Design review: a nanobody against a DUF1871 domain-containing protein

The target is a DUF1871 domain-containing protein from Bacillota, and the sequence used here may be one domain of a longer protein. The binder is a nanobody, a single antibody domain that reaches its target mainly through three loops, CDR1, CDR2 and CDR3. Every structure and every outcome below is computed; none has been measured. Residues are numbered sequentially along each chain as shown.

Target sequence: MKYNKIEKIINDWDPINLFPYSPPDEYRTEIEKIYNSCDKVCDKEALGRLIYKVFVDEFGDDVFKFNVNKCVEIAGLILSEDTL

Starting nanobody: QVQLVESGGGLVQAGGSLRLSCAASRRPFVGRAMAWFRQAPGKEREFVAKIDIIGRTTTYGDSVKGRFTISRDNAEYLVYLQMDSLKPEDTAVYYCAAGIDDDDGIGPEYYSYWGQGTQVTVSS

Backbone model:
Amino acid sequence: MKYNKIEKIINDWDPINLFPYSPPDEYRTEIEKIYNSCDKVCDKEALGRLIYKVFVDEFGDDVFKFNVNKCVEIAGLILSEDTL
Amino acid sequence: QVQLVESGGGLVQAGGSLRLSCAASRRPFVGRAMAWFRQAPGKEREFVAKIDIIGRTTTYGDSVKGRFTISRDNAEYLVYLQMDSLKPEDTAVYYCAAGIDDDDGIGPEYYSYWGQGTQVTVSS
């Protein structure tokens, strides 16, 4: 799983609505945690749960308003060959 | 660990200016509205100013409107309060706060993170 694809999908999603007023690498912490925690092949559901956990841990569920199902959708984009 | 730290308070003459700073950790800052409140002795904590998560929309209490300016630096996790034309009535402990970005977010109940405060004293 490529770091640059995770970075593109997460930044395009912008789940906290930070851009363009925050630095373009503001999600680096979350992207690195996702990349490092799924260094083996992850299925869509496992990657979705990982994304959810990382964002809730970093921002709290009062700021991060998406559910696990949305995170599974994002995981599908990351794992998809036709996006990159 | 302390997550919001105010600085820049002190003693100033009426009509003078001060700039307060709030240094934040990432958790209370990124994705959150930032605010200043103040509390004078024997009074309830009063809303002073709020800025939205990106720094675009600001809100001020009526007693400070036109004299105070809130701003934020999203790269350095800093919040500022520029206070001009200070009056003795502005004497208070000033608190930095972080919370949910809500249009009704002028009450302290919207803010989950608070600094320890910095004293501002305006002499006549």

The modelled site combines helical and loop surface on the target. Its helices contribute Glu26, Tyr27, Thr29, Glu30, Asp57 and Glu58, and its loops contribute Ile16, Asn17, Leu18, Tyr21, Ser22, Pro23, Phe59, Gly60, Asp62 and Val63. It is therefore an acidic surface with greasy patches. In the starting design, binder CDR1 covers much of it. Arg26 forms salt bridges with target Glu26, Glu30 and Glu58, Arg27 lies against Phe59, Val30 sits among Leu18, Glu26 and Phe59, and Arg32 pairs with Asp62. From CDR2, Ile54 meets Tyr21; from CDR3, Ile100 touches Asp62. Framework Tyr77 hydrogen-bonds to Glu26. This design is the first reference.

The first variant is G31E, in CDR1. The modeled complex suggests that this change, versus the reference, greatly loosens binding to the target. Gly31 makes only slight contact with target Ile16, Leu18 and Val63. With Glu31 the model settles on no placement it trusts, so no new contacts can be read. A likely reason is that a larger, negatively charged side chain suits neither this mostly greasy spot nor the acidic surface around it. The reference stays as it was.

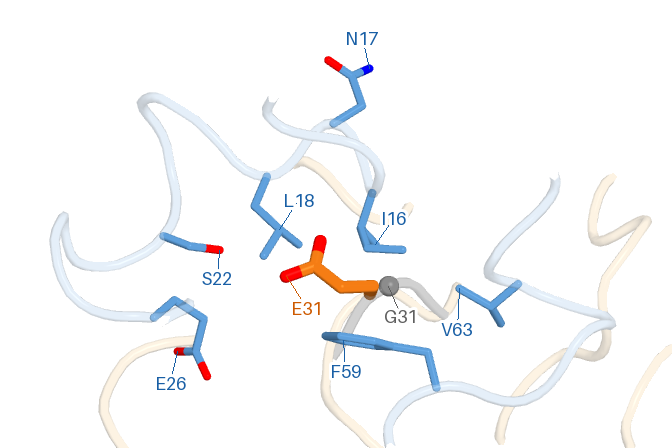
Close-up of G31E laid onto the earlier design's pose, with the old side chain in gray, the new one in orange and target residues Ile16, Asn17, Leu18, Ser22, Glu26, Phe59 and Val63 in blue. Each close-up shows one of several predicted models, with close polar atoms joined by dashes; a bond that most other predictions lack is treated as absent in the text.

The next variant is I53K/Y111F, in CDR2 and CDR3. In the binder, when compared with the reference, it produces much tighter predicted binding. Ile53 only grazes target Ile16 and Asn17, whereas Lys53 hydrogen-bonds to the backbone of Ile16. Residue 111 has no steady target contact as Tyr or Phe. The new polar contact probably helps, but the two changes are not separated. Both carry forward in the new reference.

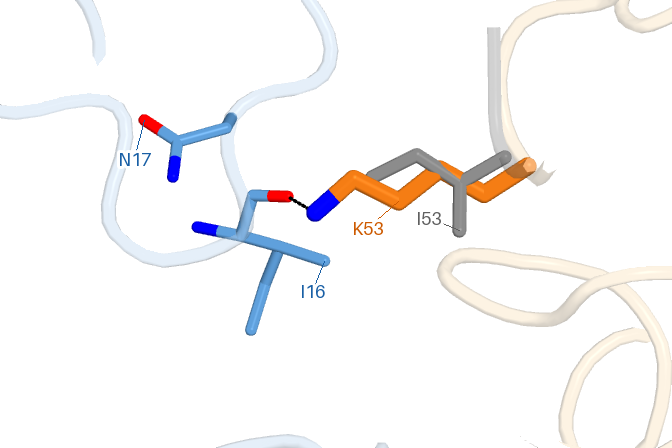
Close-up of I53K near target residues Ile16 and Asn17.

V30L/R32K changes two CDR1 residues. The variant's affinity probably sinks below the reference, by a plain margin. Leu30 keeps Val30's neighbors, target Leu18, Glu26 and Phe59, and Lys32 keeps the salt bridge with Asp62 and the contact with Val63. The hydrogen bond from Lys53 to Ile16 disappears, while framework Ala75 gains a contact with Pro23. The larger Leu may disturb a close fit, but the pair cannot be split. The reference is unchanged.

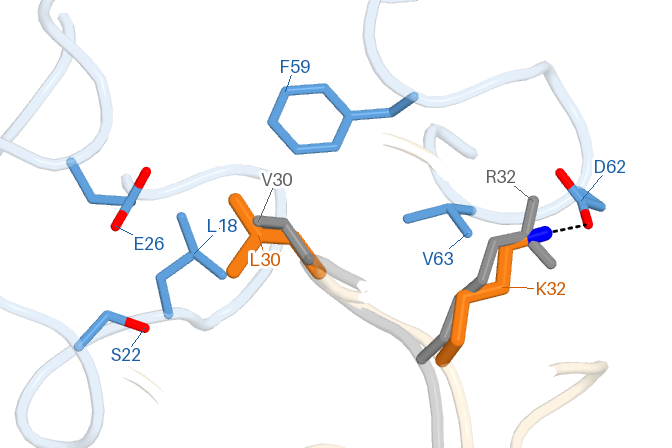
Close-up of V30L and R32K with target residues Leu18, Ser22, Glu26, Phe59, Asp62 and Val63.

R56L is a single CDR2 change. The modeled complex suggests that it tightens binding to the target compared with the reference, by a plain margin. Arg56 makes only slight contact with target Tyr21, while Leu56 rests firmly against it. A greasy side chain plausibly suits the aromatic ring better than a charged one does. Leu56 joins the reference.

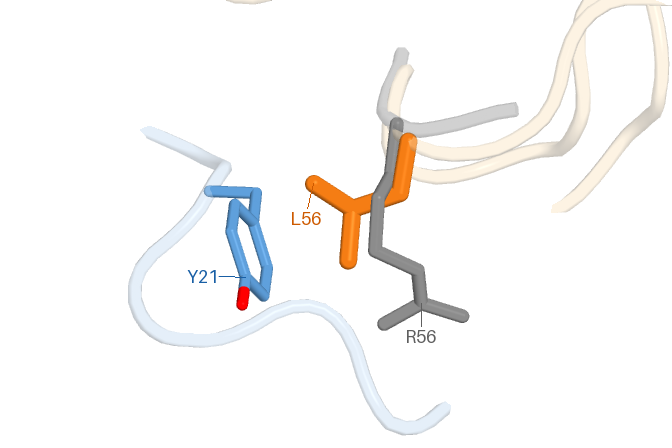
Close-up of R56L beside target residue Tyr21.

I100V/S112K changes two CDR3 residues. In the binder, when compared with the reference, it produces roughly equivalent predicted binding. Val100 keeps Ile100's contact with target Asp62, and Lys112 gains a salt bridge with the same Asp62, where Ser112 had no steady contact. Because binder Arg32 already pairs with that acid, a second positive charge may add little. Neither change is kept.

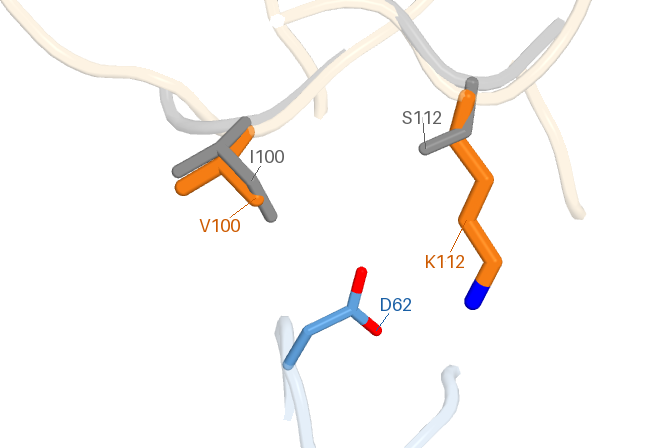
Close-up of I100V and S112K around target residue Asp62.

V30S/K53R combines a CDR1 change with a CDR2 change. The variant's affinity probably sinks far below the reference. Ser30 hydrogen-bonds to target Glu26 and still touches Phe59, but loses Val30's contact with Leu18. Arg53 bonds to the backbone of Ile16 and Asn17, more than Lys53 does, and Ala75 gains a contact with Pro23. Losing greasy surface at position 30 is a plausible cost, though the shared test leaves the cause open. The reference stands.

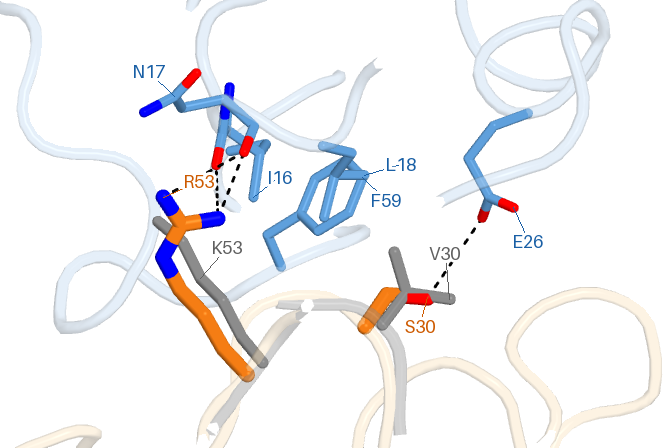
Close-up of V30S and K53R with target residues Ile16, Asn17, Leu18, Glu26 and Phe59.

G31N/K53S again pairs CDR1 with CDR2. The modeled complex suggests that it greatly loosens binding to the target relative to the reference. Gly31's light contacts with target Ile16, Leu18 and Val63 and Lys53's bond to the Ile16 backbone are both replaced by side chains the model cannot place reliably. Asn31 is bulkier than Gly, and Ser53 is too short to replace Lys fully; either could contribute. Both are dropped.

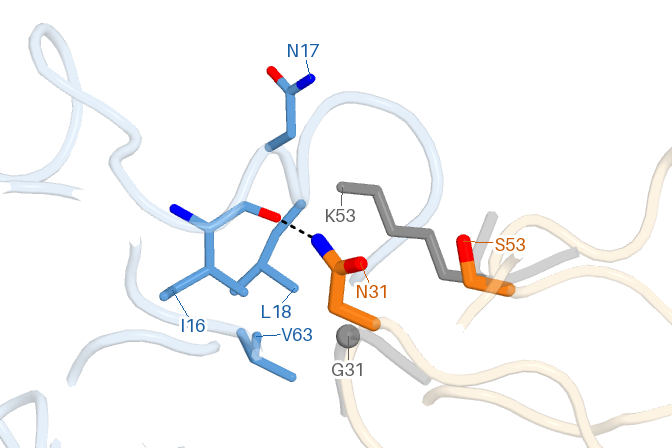
Close-up of G31N and K53S with target residues Ile16, Asn17, Leu18 and Val63.

R26E/L56H reaches CDR1 and CDR2. In the binder, when compared with the reference, it produces far looser predicted binding. Arg26 bonds to the backbone of target Glu26 and forms salt bridges with Glu26, Glu30 and Glu58; Leu56 rests on Tyr21. Neither replacement has a trustworthy placement. Glu26 in the binder would face those target acids with like charge, a probable source of repulsion, but L56H may also matter. The reference does not move.

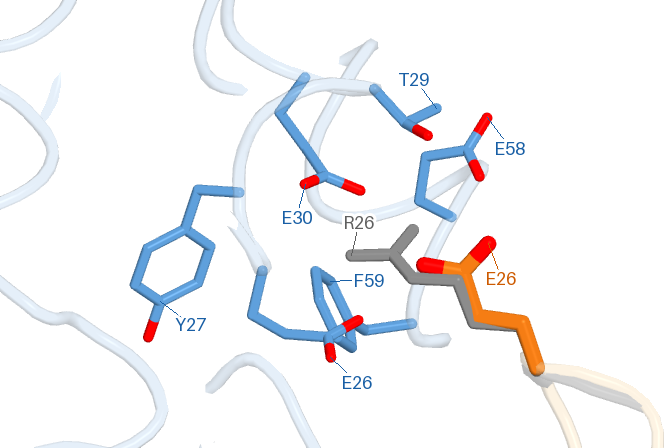
Close-up of R26E laid onto the earlier design's pose, with target residues Glu26, Tyr27, Thr29, Glu30, Glu58 and Phe59.

R26Q/L56F revisits those two positions. The variant's affinity probably sinks far below the reference. Gln26 is polar but uncharged, so it cannot supply Arg26's salt bridges to the three target glutamates. Phe56 is greasy and aromatic, yet the model gives no dependable contact with Tyr21. Losing the positive charge is the likelier problem, although Phe56 is not tested separately. The reference remains.

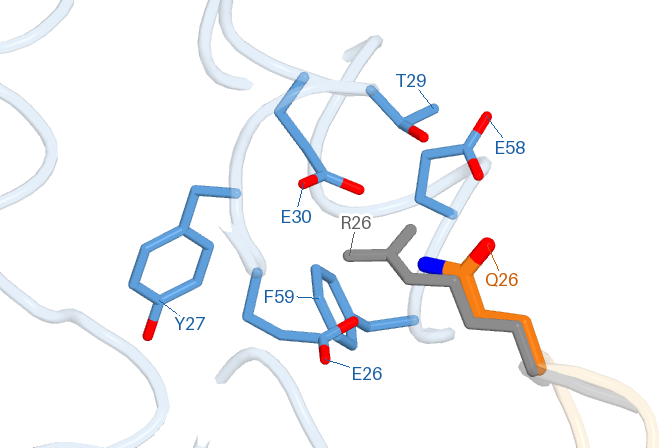
Close-up of R26Q laid onto the earlier design's pose, with target residues Glu26, Tyr27, Thr29, Glu30, Glu58 and Phe59.

R26H/L56Y follows at the same pair. The modeled complex suggests that it loosens binding to the target by a large margin against the reference. His26 is shorter than Arg and usually carries less positive charge, so it is probably a poor substitute beside target Glu26, Glu30 and Glu58. Tyr56 is not reliably placed against Tyr21 either, and its share of the loss is unknown. Arg26 and Leu56 stay.

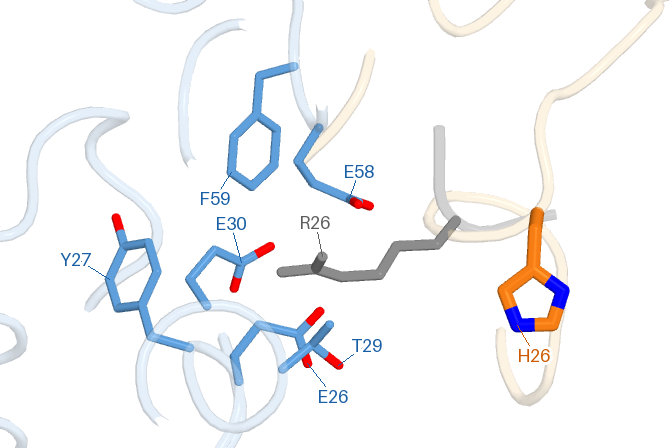
Close-up of R26H with target residues Glu26, Tyr27, Thr29, Glu30, Glu58 and Phe59.

G105L is a single CDR3 change. In the binder, when compared with the reference, it produces about equivalent predicted binding. Neither Gly105 nor Leu105 has a steady contact with the target, which fits the small effect: added greasy bulk has nothing there to meet. Gly105 is retained.

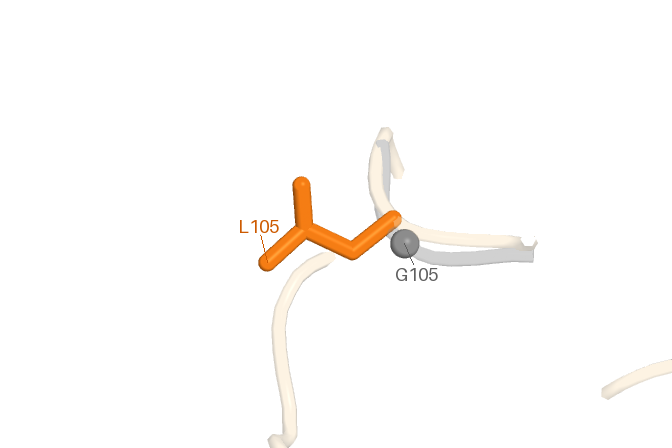
Close-up of G105L, where no target residue is close enough to be drawn.

I100V now stands alone in CDR3. The variant's affinity probably stays level with the reference. Val100 touches target Asp62 just as Ile100 does. The two side chains are both greasy and differ little in size, so a near-neutral result is reasonable. Ile100 remains in the reference.

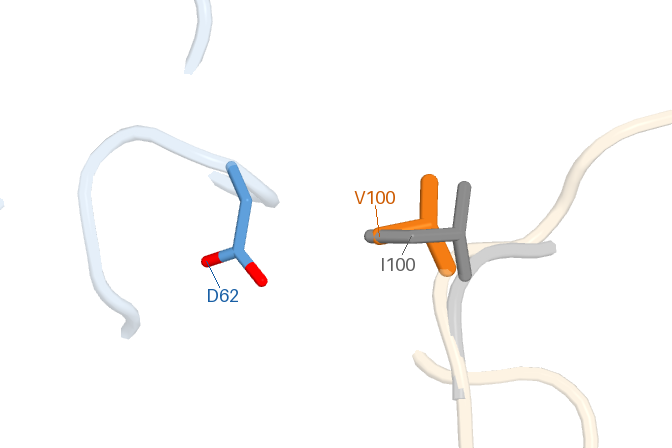
Close-up of I100V beside target residue Asp62.

R26I/I100R moves a positive charge out of CDR1 and puts one into CDR3. The modeled complex suggests that this greatly loosens binding to the target versus the reference. Ile26 cannot form Arg26's salt bridges with target Glu26, Glu30 and Glu58, which probably hurts. Arg100 might seem suited to Asp62, but the model shows no trustworthy contact there, and its separate effect is unknown. Neither change is adopted.

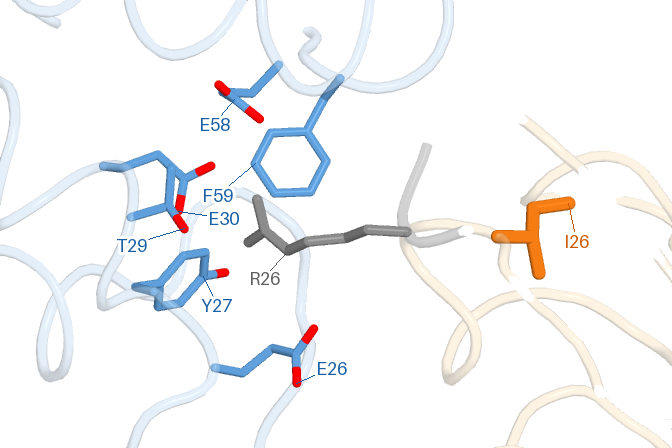
Close-up of R26I with target residues Glu26, Tyr27, Thr29, Glu30, Glu58 and Phe59.

R26P/I100V again touches CDR1 and CDR3. In the binder, when compared with the reference, it produces far looser predicted binding. Since I100V alone is about neutral against this same reference, the loss points to Pro26, which has no charge to offer target Glu26, Glu30 and Glu58. Neither new residue is confidently placed. The reference keeps Arg26 and Ile100.

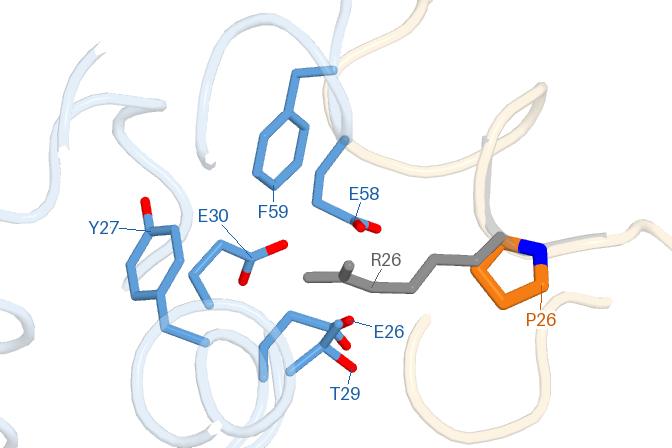
Close-up of R26P laid onto the earlier design's pose, with target residues Glu26, Tyr27, Thr29, Glu30, Glu58 and Phe59.

P28A/I100V leaves Arg26 alone. The variant's affinity probably rises above the reference, by a plain margin. Neither Pro28 nor Ala28 has a steady target contact, and Val100 no longer holds Ile100's contact with Asp62, so the contacts do not explain the gain. I100V alone is about neutral, which points to P28A or to the two acting together. Both changes enter the reference.

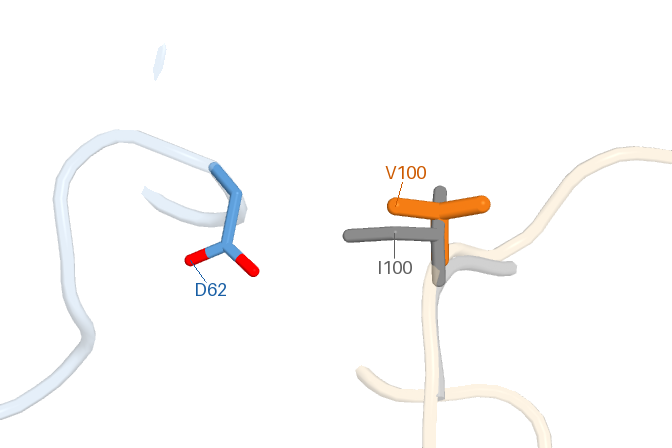
Close-up of I100V in the P28A/I100V variant, with target residue Asp62.

V30M is a single CDR1 change. The modeled complex suggests that it greatly loosens binding to the target versus the reference. Met30 still touches target Leu18, Glu26 and Phe59, and Ala75 gains a contact with Pro23, but binder Arg27 loses its hydrogen bond to the backbone of Asp57. The longer, more flexible Met may fit less well than compact Val. Val30 stays.

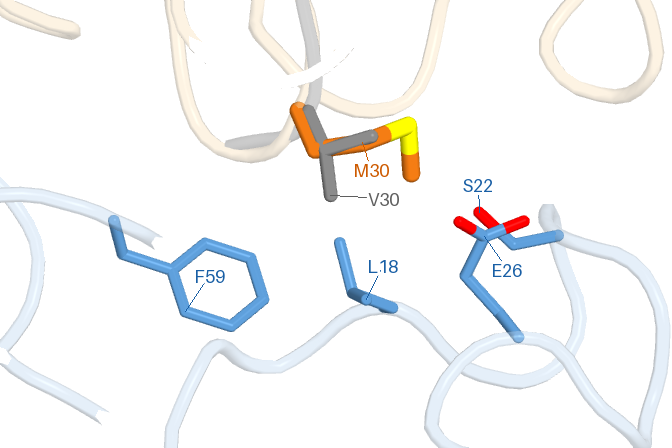
Close-up of V30M with target residues Leu18, Ser22, Glu26 and Phe59.

The best design overall is therefore the P28A/I100V variant, which also carries I53K, R56L and Y111F. It is predicted to bind far better than the starting nanobody, through a confidently modelled interface.

Final nanobody: QVQLVESGGGLVQAGGSLRLSCAASRRAFVGRAMAWFRQAPGKEREFVAKIDKIGLTTTYGDSVKGRFTISRDNAEYLVYLQMDSLKPEDTAVYYCAAGVDDDDGIGPEYFSYWGQGTQVTVSS

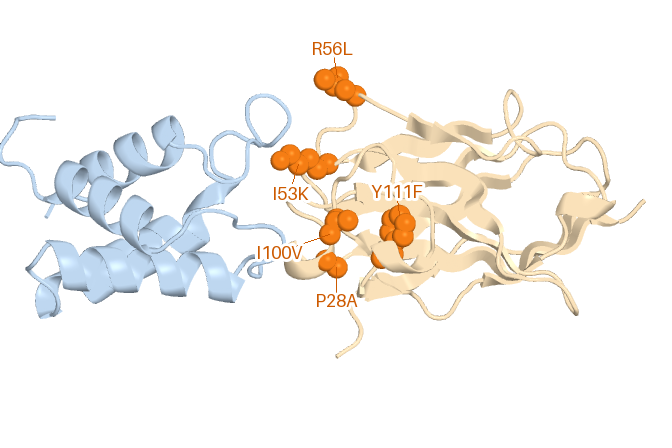
The whole final complex, with the target in pale blue, the binder in pale orange and the side chains that differ from the start as orange spheres.

The predictions favor a binder that answers this target's acids with positive charge and its greasy patches with compact, well-fitted side chains. Position 26 wants Arg, facing target Glu26, Glu30 and Glu58: Glu, Gln, His, Ile and Pro all fare far worse, though always alongside a second change. Position 30 wants Val, against Leu18 and Phe59. Met alone is far worse, and Leu and Ser also lose in paired variants, so retained contacts do not guarantee a retained fit. Position 31 favors Gly; Glu alone is heavily penalized, and Asn fails in company with K53S.

In CDR2, Lys53 is a good choice for reaching the Ile16 backbone, and Leu56 suits Tyr21, but the alternatives to each were tried only in combination. Arg32 is worth keeping for Asp62, with Lys there untested on its own. Position 100 tolerates Ile or Val, and Ala28 looks favorable for reasons the contacts do not show. The main things to avoid are losing the positive charge at 26, adding bulk at 31, and counting on extra contacts, such as Lys112 with Asp62, to improve binding by themselves.